The target is a bacterial metal-binding protein, or possibly one domain of it, and the binder is a 79-residue minibinder. The site is made mostly of loops, with a few helices and strands alongside, and mixes aromatic side chains with many lysines and arginines.

Target sequence: MGDDVQKITPYLTLALEKGADNAKIIDVASIITAPWVRLKCQFGCYGYGRSLCCPPHTPTPEQTRQVLDSYTHALLLHLHWRKGYTVLQKFNEMVVALETTIFLDGYYKAWAMGSGPCRICKTCNTTGTCLHADRARPAMEACGIDVFATARGNDFPLRVVRTHKEERNIFGIVLVE

Starting binder sequence: NKEAIRFMIKLFQEGNSPDMADIIEYVKEKFPDISEEEADEIFWQVRDFLASAANSGSPLLKRNMTLEEMVDYVDDQLD

Predicted structure:
């Protein structure tokens, strides 16, 4: 474990204290992007075209890969979730707060991506600029990340979800350096 | 209140105006006993349910749900 990883390790403890069920430092090279991810947003998500945090307003998978190529380490954050949008809202807020902490500690490129739709505005200002750009962040999937494959490749314990009543695996990430 | 949830889901599925404040007002007009807080919670839960990202598994799970199954799911989420 290199000196850079050791400096990032305290943020894992912070994430767990703030409500993540699991957290790992991952190599950004292990993050998988794929063009099919955007298709499932376009043809399966109410938010497509209705939010600045959803496609087509978010980076394409190729653009996301170019962004990822400027980093080496990230914090992948995991939540077991069964119900309650407010739980998901608080998880995303924690991921963004962690970005802020990391940035203020000197990691000037720190960047968060959350899970699910933006939960800030009831109606998104899609014809203008984001009114909450300081804390609105797109989901990993909205940026073309294959979250399931990325999490599996990093040894997160995943269960196949087969019914809407089952507990789900929710992920957020902070690109650190 | 399952009736308010059902009404809200139908309003979202009709693909009407993006002005979401109107949706909440329609629900409050239809169900005058509903509190502002309750209507707001239903709004966010319905929108979150319908706006799931592809890799969360939600699009596949919603594909075969009946309206009543969606209503029951959202109602359980509010508890």
């Amino acid at each position: 474990m290199g000196d850079d990883v050791q400096k990032i390790t305290p943020y894992l403890t912070l994430a767990l204290e703030k409500g993540a069920d699991n957290a790992k430092i991952i190599d950004v090279a292990s993050i998988i992007t794929a063009p099919w991810v955007r298709l499932k947003c376009q043809f399966g998500c109410y938010g497509y075209g209705r939010s600045l945090c959803c496609p087509p307003h978010t980076p394409t998978p190729e653009q996301t890969r170019q962004v990822l190529d400027s980093y080496t380490h990230a914090l992948l954050l995991h939540l077991h979730w069964r119900k309650g949008y407010t739980v998901l809202q608080k998880f995303n807020e924690m991921v963004v707060a962690l970005e802020t902490t990391i940035f203020l500690d000197g990691y000037y490129k720190a960047w968060a991506m959350g899970s699910g739709p933006c939960r800030i505005c009831k109606t998104c200002n899609t014809t203008g600029t984001c009114l909450h750009a300081d804390r609105a962040r797109p989901a990993m999937e909205a940026c073309g990340i294959d979250v399931f494959a990325t999490a599996r490749g990093n040894d997160f314990p995943l269960r196949v979800v087969r019914t809407h009543k089952e507990e789900r695996n929710i992920f957020g990430i902070v690109l650190v350096e | 209140n399952k009736e308010a949830i059902r009404f809200m889901i139908k309003l979202f599925q009709e693909g009407n105006s993006p002005d979401m404040a109107d949706i909440i007002e329609y629900v409050k007009e239809k169900f005058p006993d509903i509190s502002e807080e309750e209507a707001d919670e239903i709004f966010w839960q319905v929108r979150d349910f319908l706006a799931s990202a592809a890799n969360s598994g939600s699009p596949l799970l919603k594909r075969n749900m009946t309206l009543e199954e969606m209503v029951d799911y959202v109602d359980d989420q509010l508890d």

At the outset, the binder's third helix lies against target residues Y46, Y85 and P117 to K122. The loop after it runs past the target's G44 and H164, and the fourth helix meets W81 to G84. All structures here are computed, and every effect on binding comes from a calculated interface score rather than an experiment. Each design mutates the reference, meaning the best binder so far, and is compared with it.

Binder residue A54 sits in the loop after helix 3, with no lasting target contact. What does A54→E do?

Result: Computed binding goes up, and this design becomes the reference. E54 only grazes the target's K40, but a negative charge near that lysine plausibly helps even without a firm salt bridge.

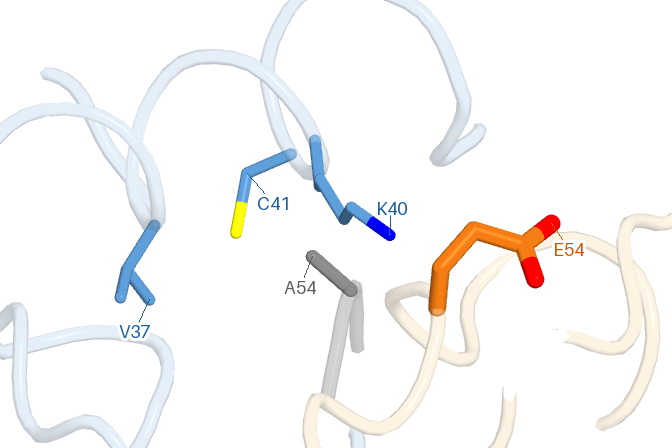
A54→E beside target V37, K40 and C41, with the old side chain gray, the new one orange and target residues blue, as in all close-ups. Here and below, any dashes link polar atoms that lie close in one sampled model; the text follows the consensus of the predictions, so the two can differ.

In the binder, A21 of helix 2 holds no contact, while E41 of helix 3 brushes target Y85. How do A21→D and E41→D fare together?

Result: The pair is predicted to improve binding and is carried forward. D41 hydrogen-bonds to Y85, and D21 lies at the edge of target K122. The shorter acid may fit the tyrosine better and the added charge may suit the lysine, but their shares cannot be separated.

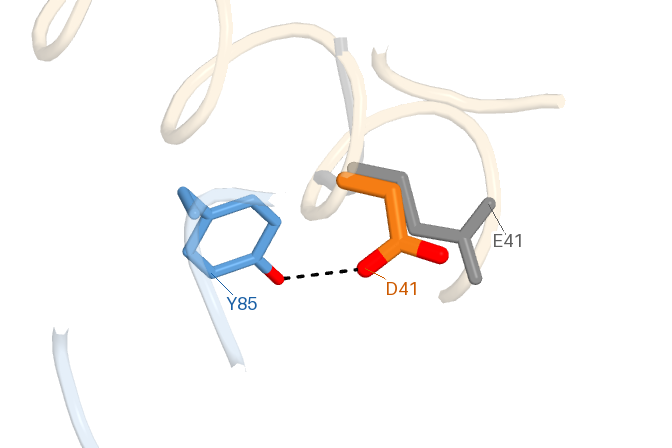
E41→D next to target Y85.

The binder's L50 ends helix 3, resting on target Y46 and sharing a backbone hydrogen bond with it. Its neighbor A51 leans on target P117. What follows from L50→R with A51→G?

Result: The design is inferior by the score. R50 keeps both interactions with Y46, but G51 only skims C45, Y46 and P117. Removing the methyl group may leave a gap over the proline, though the arginine could also be responsible.

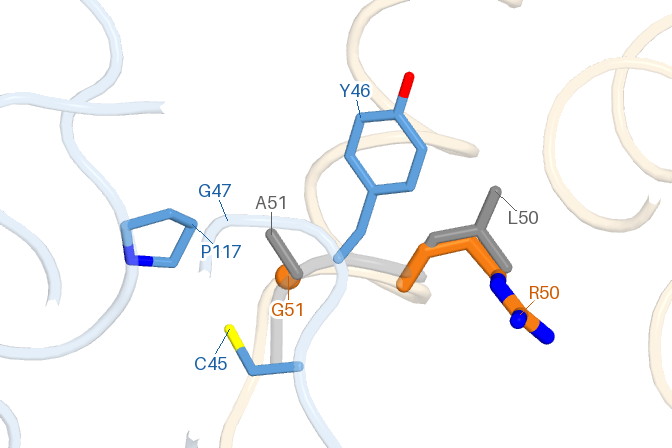
L50→R and A51→G near target C45, Y46, G47 and P117.

Helix 3 of the binder places F43 against target K122, and W44 against Y85, R119, C121 and K122. What happens with F43→W and W44→Y?

Result: These mutations are predicted to destabilize the complex greatly. W43 still meets K122, but Y44 no longer reaches R119 or C121, and the binder's R47 loses its hold on Y46 and C118. Tyrosine may be too small to replace the indole, or W43 may crowd its neighbors.

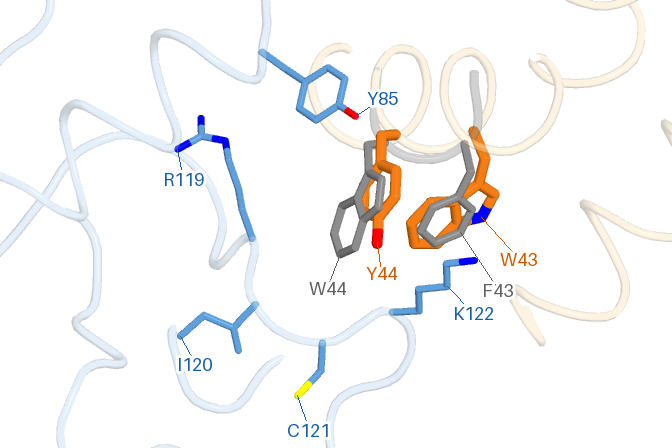
W44→Y and F43→W with target Y85 and R119 to K122.

Besides F43 on target K122, consider the binder's loop residues S58, currently without a stable contact, and K62, hydrogen-bonded to the backbone of target G44. What is the effect of F43→L, S58→D and K62→R?

Result: Computed binding is about unchanged, so the reference stays. L43 and R62 preserve the old contacts, and D58 just reaches target V161 and R168. Nearby contacts rearrange, so gains and losses may be cancelling.

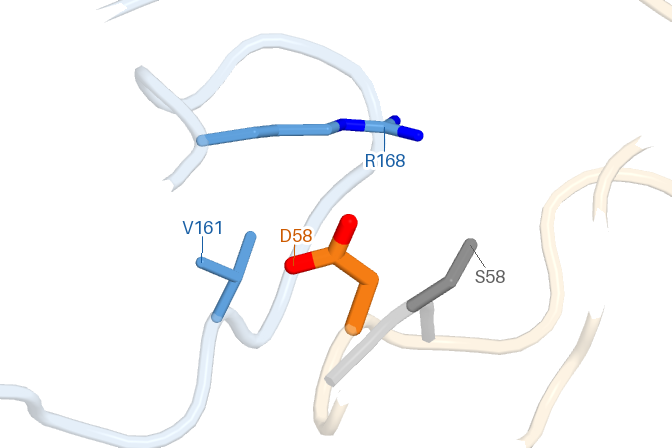
S58→D near target V161 and R168.

The binder's D48, in helix 3, forms a salt bridge with target R119 and touches Y85 and P117. How does D48→M do when combined with F43→W beside target K122?

Result: The design is far inferior by the score, and no reliable bound arrangement emerges. Methionine cannot pair with an arginine's charge, which is a likely cost. However, W43 also appeared in the earlier large drop, so either mutation could be to blame.

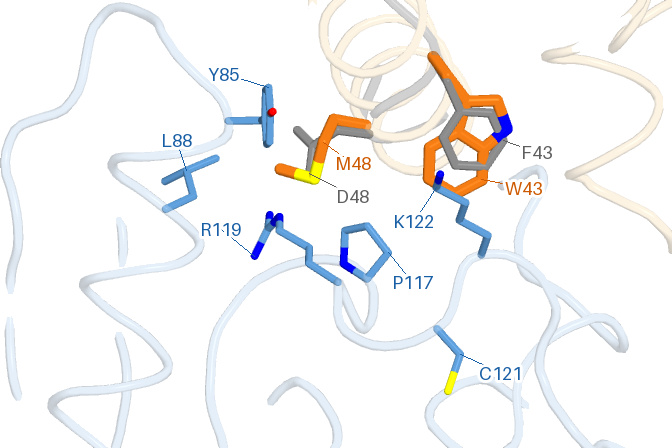
D48→M and F43→W, laid onto the reference pose, with target Y85, P117, R119 and K122.

Binder R47, in helix 3, touches target Y46 and hydrogen-bonds to the backbone of C118, C121 and K122. Loop residue M65 brushes H164, and Q77 of helix 4 contacts W81 to G84. What do R47→H, M65→N and Q77→Y bring?

Result: Computed binding goes down. H47 sits against Y46 and P117 without arginine's hydrogen bonds, and N65 holds no contact. Y77 adds hydrogen bonds to target H164 and R168, so a richer contact pattern at one position need not mean a better design overall.

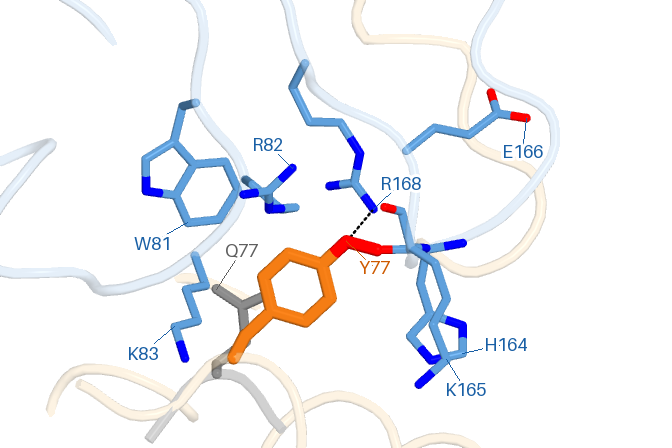
Q77→Y among target W81, R82, K83, H164 and R168.

Target K122 is surrounded by the binder's M20 (helix 2, also contacting Y46 and T123), D40 (helix 3, a salt bridge) and R47 (a hydrogen bond to its backbone). How does the complex respond to M20→F, D40→S and R47→K?

Result: The set is predicted to be harmful. F20 keeps only K122, S40 drops the salt bridge, and K47 bonds only to the K122 backbone. The binder's I24 also leaves that lysine. A generally looser grip on this loop is the likely explanation.

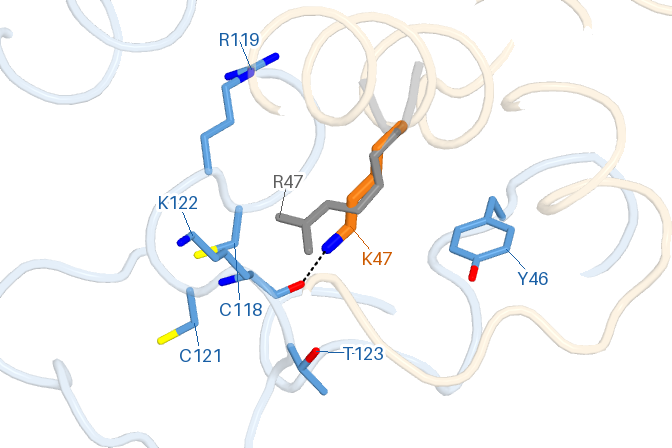
R47→K with target Y46, C118, C121 and K122.

The binder's loop residue E54 lies just within reach of target K40. What does E54→R do alone?

Result: It is predicted to impair binding. R54 only grazes K40 and C45, and the binder's K62 loses its bond to target G44. Since glutamate outscores both alanine and arginine, charge complementarity with K40 is a reasonable inference.

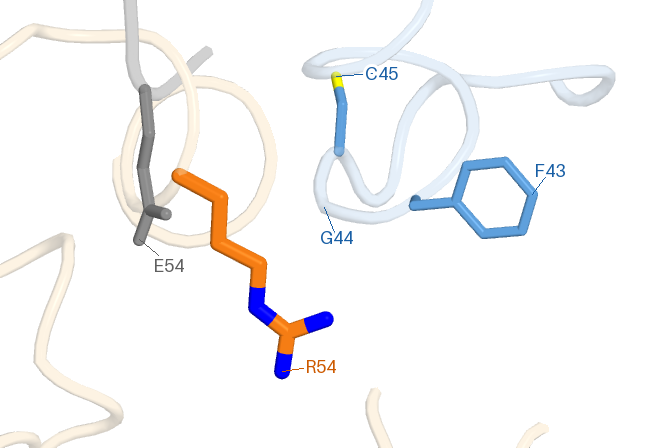
E54→R near target F43, G44 and C45.

In helix 3, binder Q45 rests on target Y85 and hydrogen-bonds to its backbone. Does Q45→E change anything?

Result: The mutation is predicted to be harmless but offers no clear gain, and it is not adopted. E45 keeps both interactions and also touches G84. The similar shapes of the two side chains may matter more here than charge.

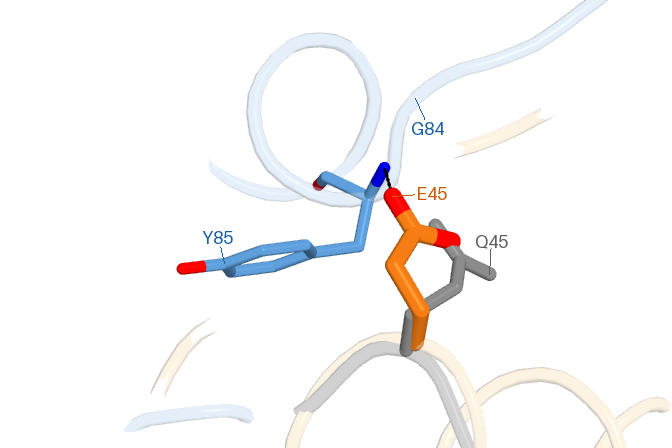
Q45→E beside target G84 and Y85.

Binder Y73, in helix 4, lies against target H164 and hydrogen-bonds to R168. What comes of Y73→F together with E54→W, at the loop position near target K40?

Result: The design is inferior by the score. W54 makes fuller contact with K40 but carries no charge, and F73 keeps H164 while lacking the hydroxyl that reached R168. Either lost polar group could account for the drop.

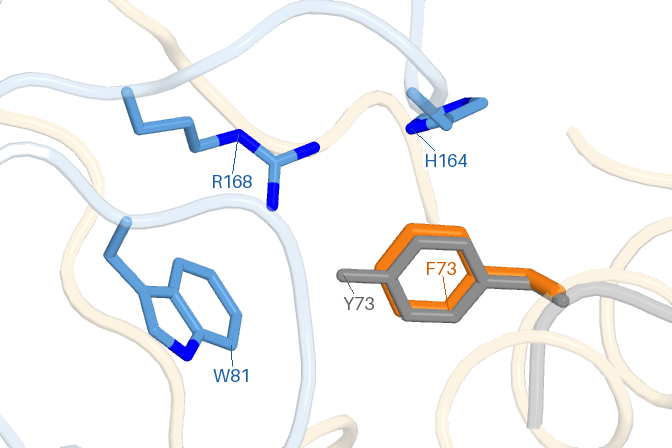
Y73→F with target W81, H164 and R168.

Along the binder, Q45 meets target Y85, R47 touches Y46 and bonds to the backbone of C118, C121 and K122, and A51 leans on P117. How do Q45→E, R47→Y and A51→S perform?

Result: They are predicted to stabilize the complex, and all enter the reference. Y47 gives up arginine's hydrogen bonds and lies against Y46 and P117, while S51 stays on P117. The binder's W44 gains target I120, and E54 forms a salt bridge with K40. E45 was neutral alone, so the benefit probably involves Y47 or S51. A large aromatic ring may suit the tyrosine and proline surface.

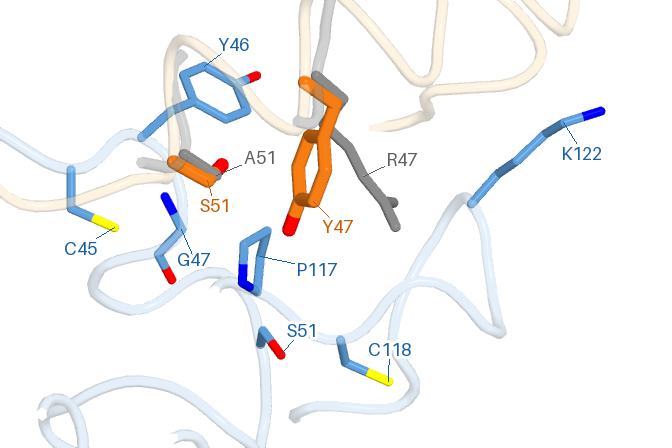
R47→Y and A51→S near target C45, Y46, G47, P117 and C118.

Near the start of binder helix 2, P18 holds no contact and M20 meets target Y46, K122 and T123. In the loop after helix 3, A53 brushes K40 and C41, while N55 touches W36, V37 and K40. What about P18→R, M20→G, A53→T and N55→Q?

Result: Computed binding goes up, making this the reference. G20 forms a backbone hydrogen bond with K122, and its neighbors D19 and D21 gain contacts with T123, perhaps because losing the side chain lets the backbones approach. Q55 extends to target E141 but loses asparagine's bond to the V37 backbone. R18 skims Y46, and T53 makes no lasting contact. No mutation can be credited individually.

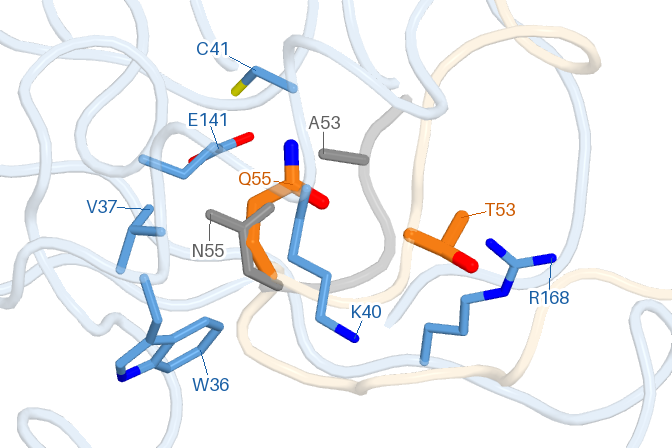
N55→Q and A53→T with target W36, V37, K40, C41 and E141.

The binder's Q55 now spans target W36, V37, K40 and E141, while Q77 touches K83 and bonds to the G84 backbone. What is the effect of Q55→R and Q77→K?

Result: The pair is predicted to impair binding. R55 retains only E141, and the binder's E54 loses its salt bridge with K40. K77 gains backbone hydrogen bonds but sits close to target R82 and R168, where like charges probably repel.

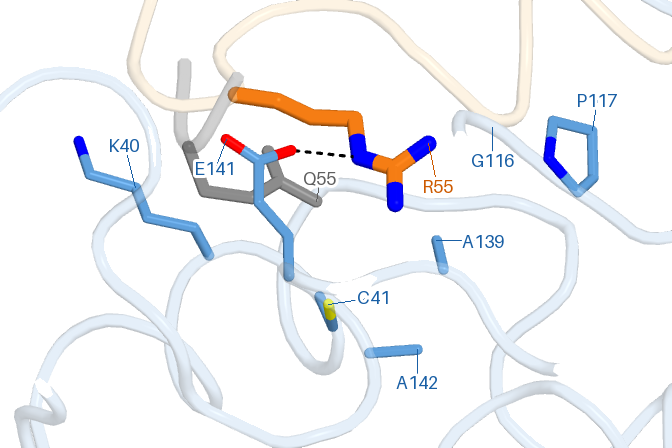
Q55→R near target K40, C41, P117 and E141.

In binder helix 3, D40 and F43 hold target K122, and F49 touches H164. Loop residue L60 lies along target V161 to H164. How do D40→N, F43→H, F49→N and L60→Q fare?

Result: Computed binding falls sharply. N40 trades the salt bridge for hydrogen bonds to Y85 and K122, and H43 stays on K122. N49 loses H164, and Q60 leaves its stretch of target to graze K40. Losing hydrophobic anchors and a charge pair together probably explains the size of the drop.

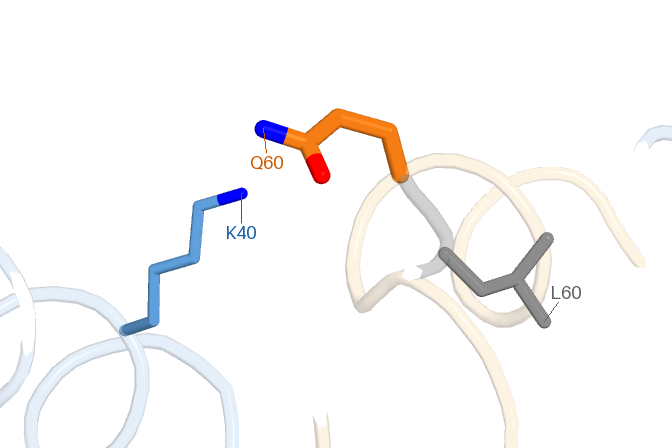
L60→Q near target K40, with the old binder laid onto the new pose.

Binder helix 3 pairs D40 with target K122, D41 with Y85, Y47 with Y46 and P117, and F49 with H164. What follows from D40→N, D41→V, Y47→D and F49→S?

Result: The set is predicted to be very harmful, and the binder shifts on the target. N40 bonds to K122 without a salt bridge, V41 and D47 hardly reach the old partners, and S49 loses H164. Stripping aromatic surface and charged contacts at once likely unseats the helix.

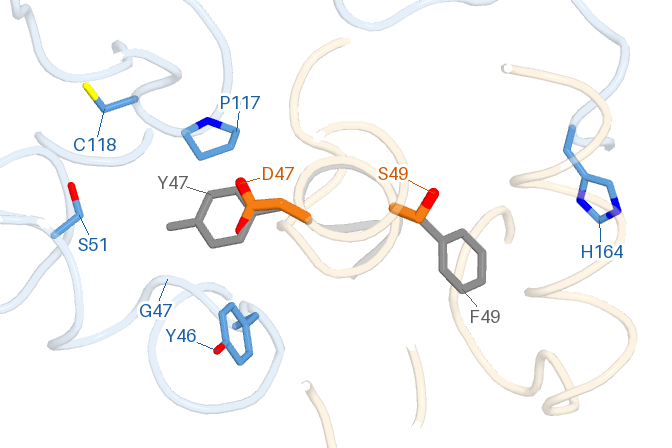
Y47→D and F49→S near target Y46, P117, C118 and H164.

The binder's F43 still rests against target K122. What does F43→L do on its own?

Result: The design is far inferior by the score, with no dependable bound arrangement to inspect. The flat ring may support the lysine's chain or brace the binder itself. Yet leucine was tolerated earlier, in another reference and alongside other mutations, so the need for phenylalanine seems to depend on context.

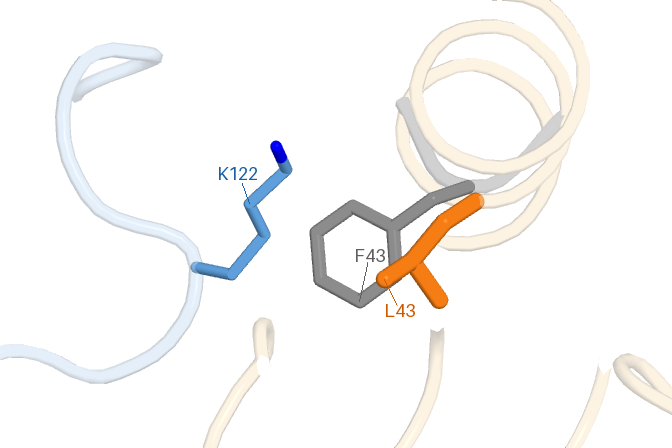
F43→L, laid onto the reference pose, beside target K122.

The best design overall is the reference that arose from P18→R, M20→G, A53→T and N55→Q. It also carries A21→D, E41→D, Q45→E, R47→Y, A51→S and A54→E. It is far superior to the start by the score, and its interface is predicted with confidence.

Final binder sequence: NKEAIRFMIKLFQEGNSRDGDDIIEYVKEKFPDISEEEADDIFWEVYDFLSSTEQSGSPLLKRNMTLEEMVDYVDDQLD

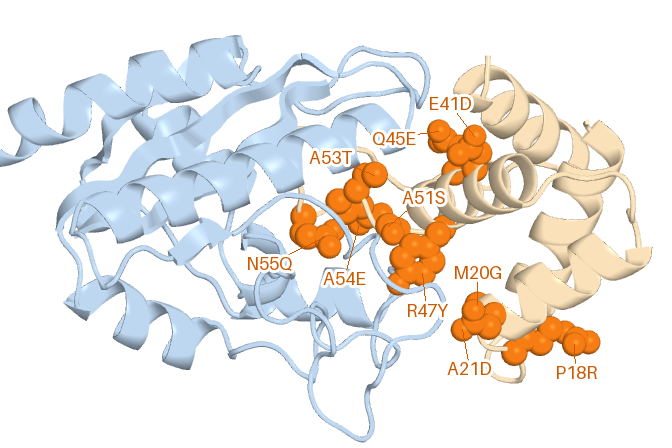
The final complex, with the target pale blue, the binder pale orange and side chains that differ from the start as orange spheres.

The predictions favor a binder that surrounds the target's P117 to T123 loop with aromatic side chains: F43 on K122, W44 between Y85 and that loop, and Y47 on Y46 and P117. They also favor acids facing the target's positive charges, with D40 at K122, D48 at R119 and E54 at K40, plus D41 to hydrogen-bond with Y85. The binder's G20 and D21 meet target K122 and T123 through close hydrogen bonds. Hydrophobic F49 and L60 cover the region around target H164, and neutral Q55 and Q77 hold the flanks.

The predictions argue against positive charge at binder positions 54, 55 and 77, against replacing F43 or W44, and against small or polar substitutes for F49 and L60. The single-mutation evidence is clearest for glutamate at 54 and, in the final setting, phenylalanine at 43. The other preferences come from grouped mutations and are less certain.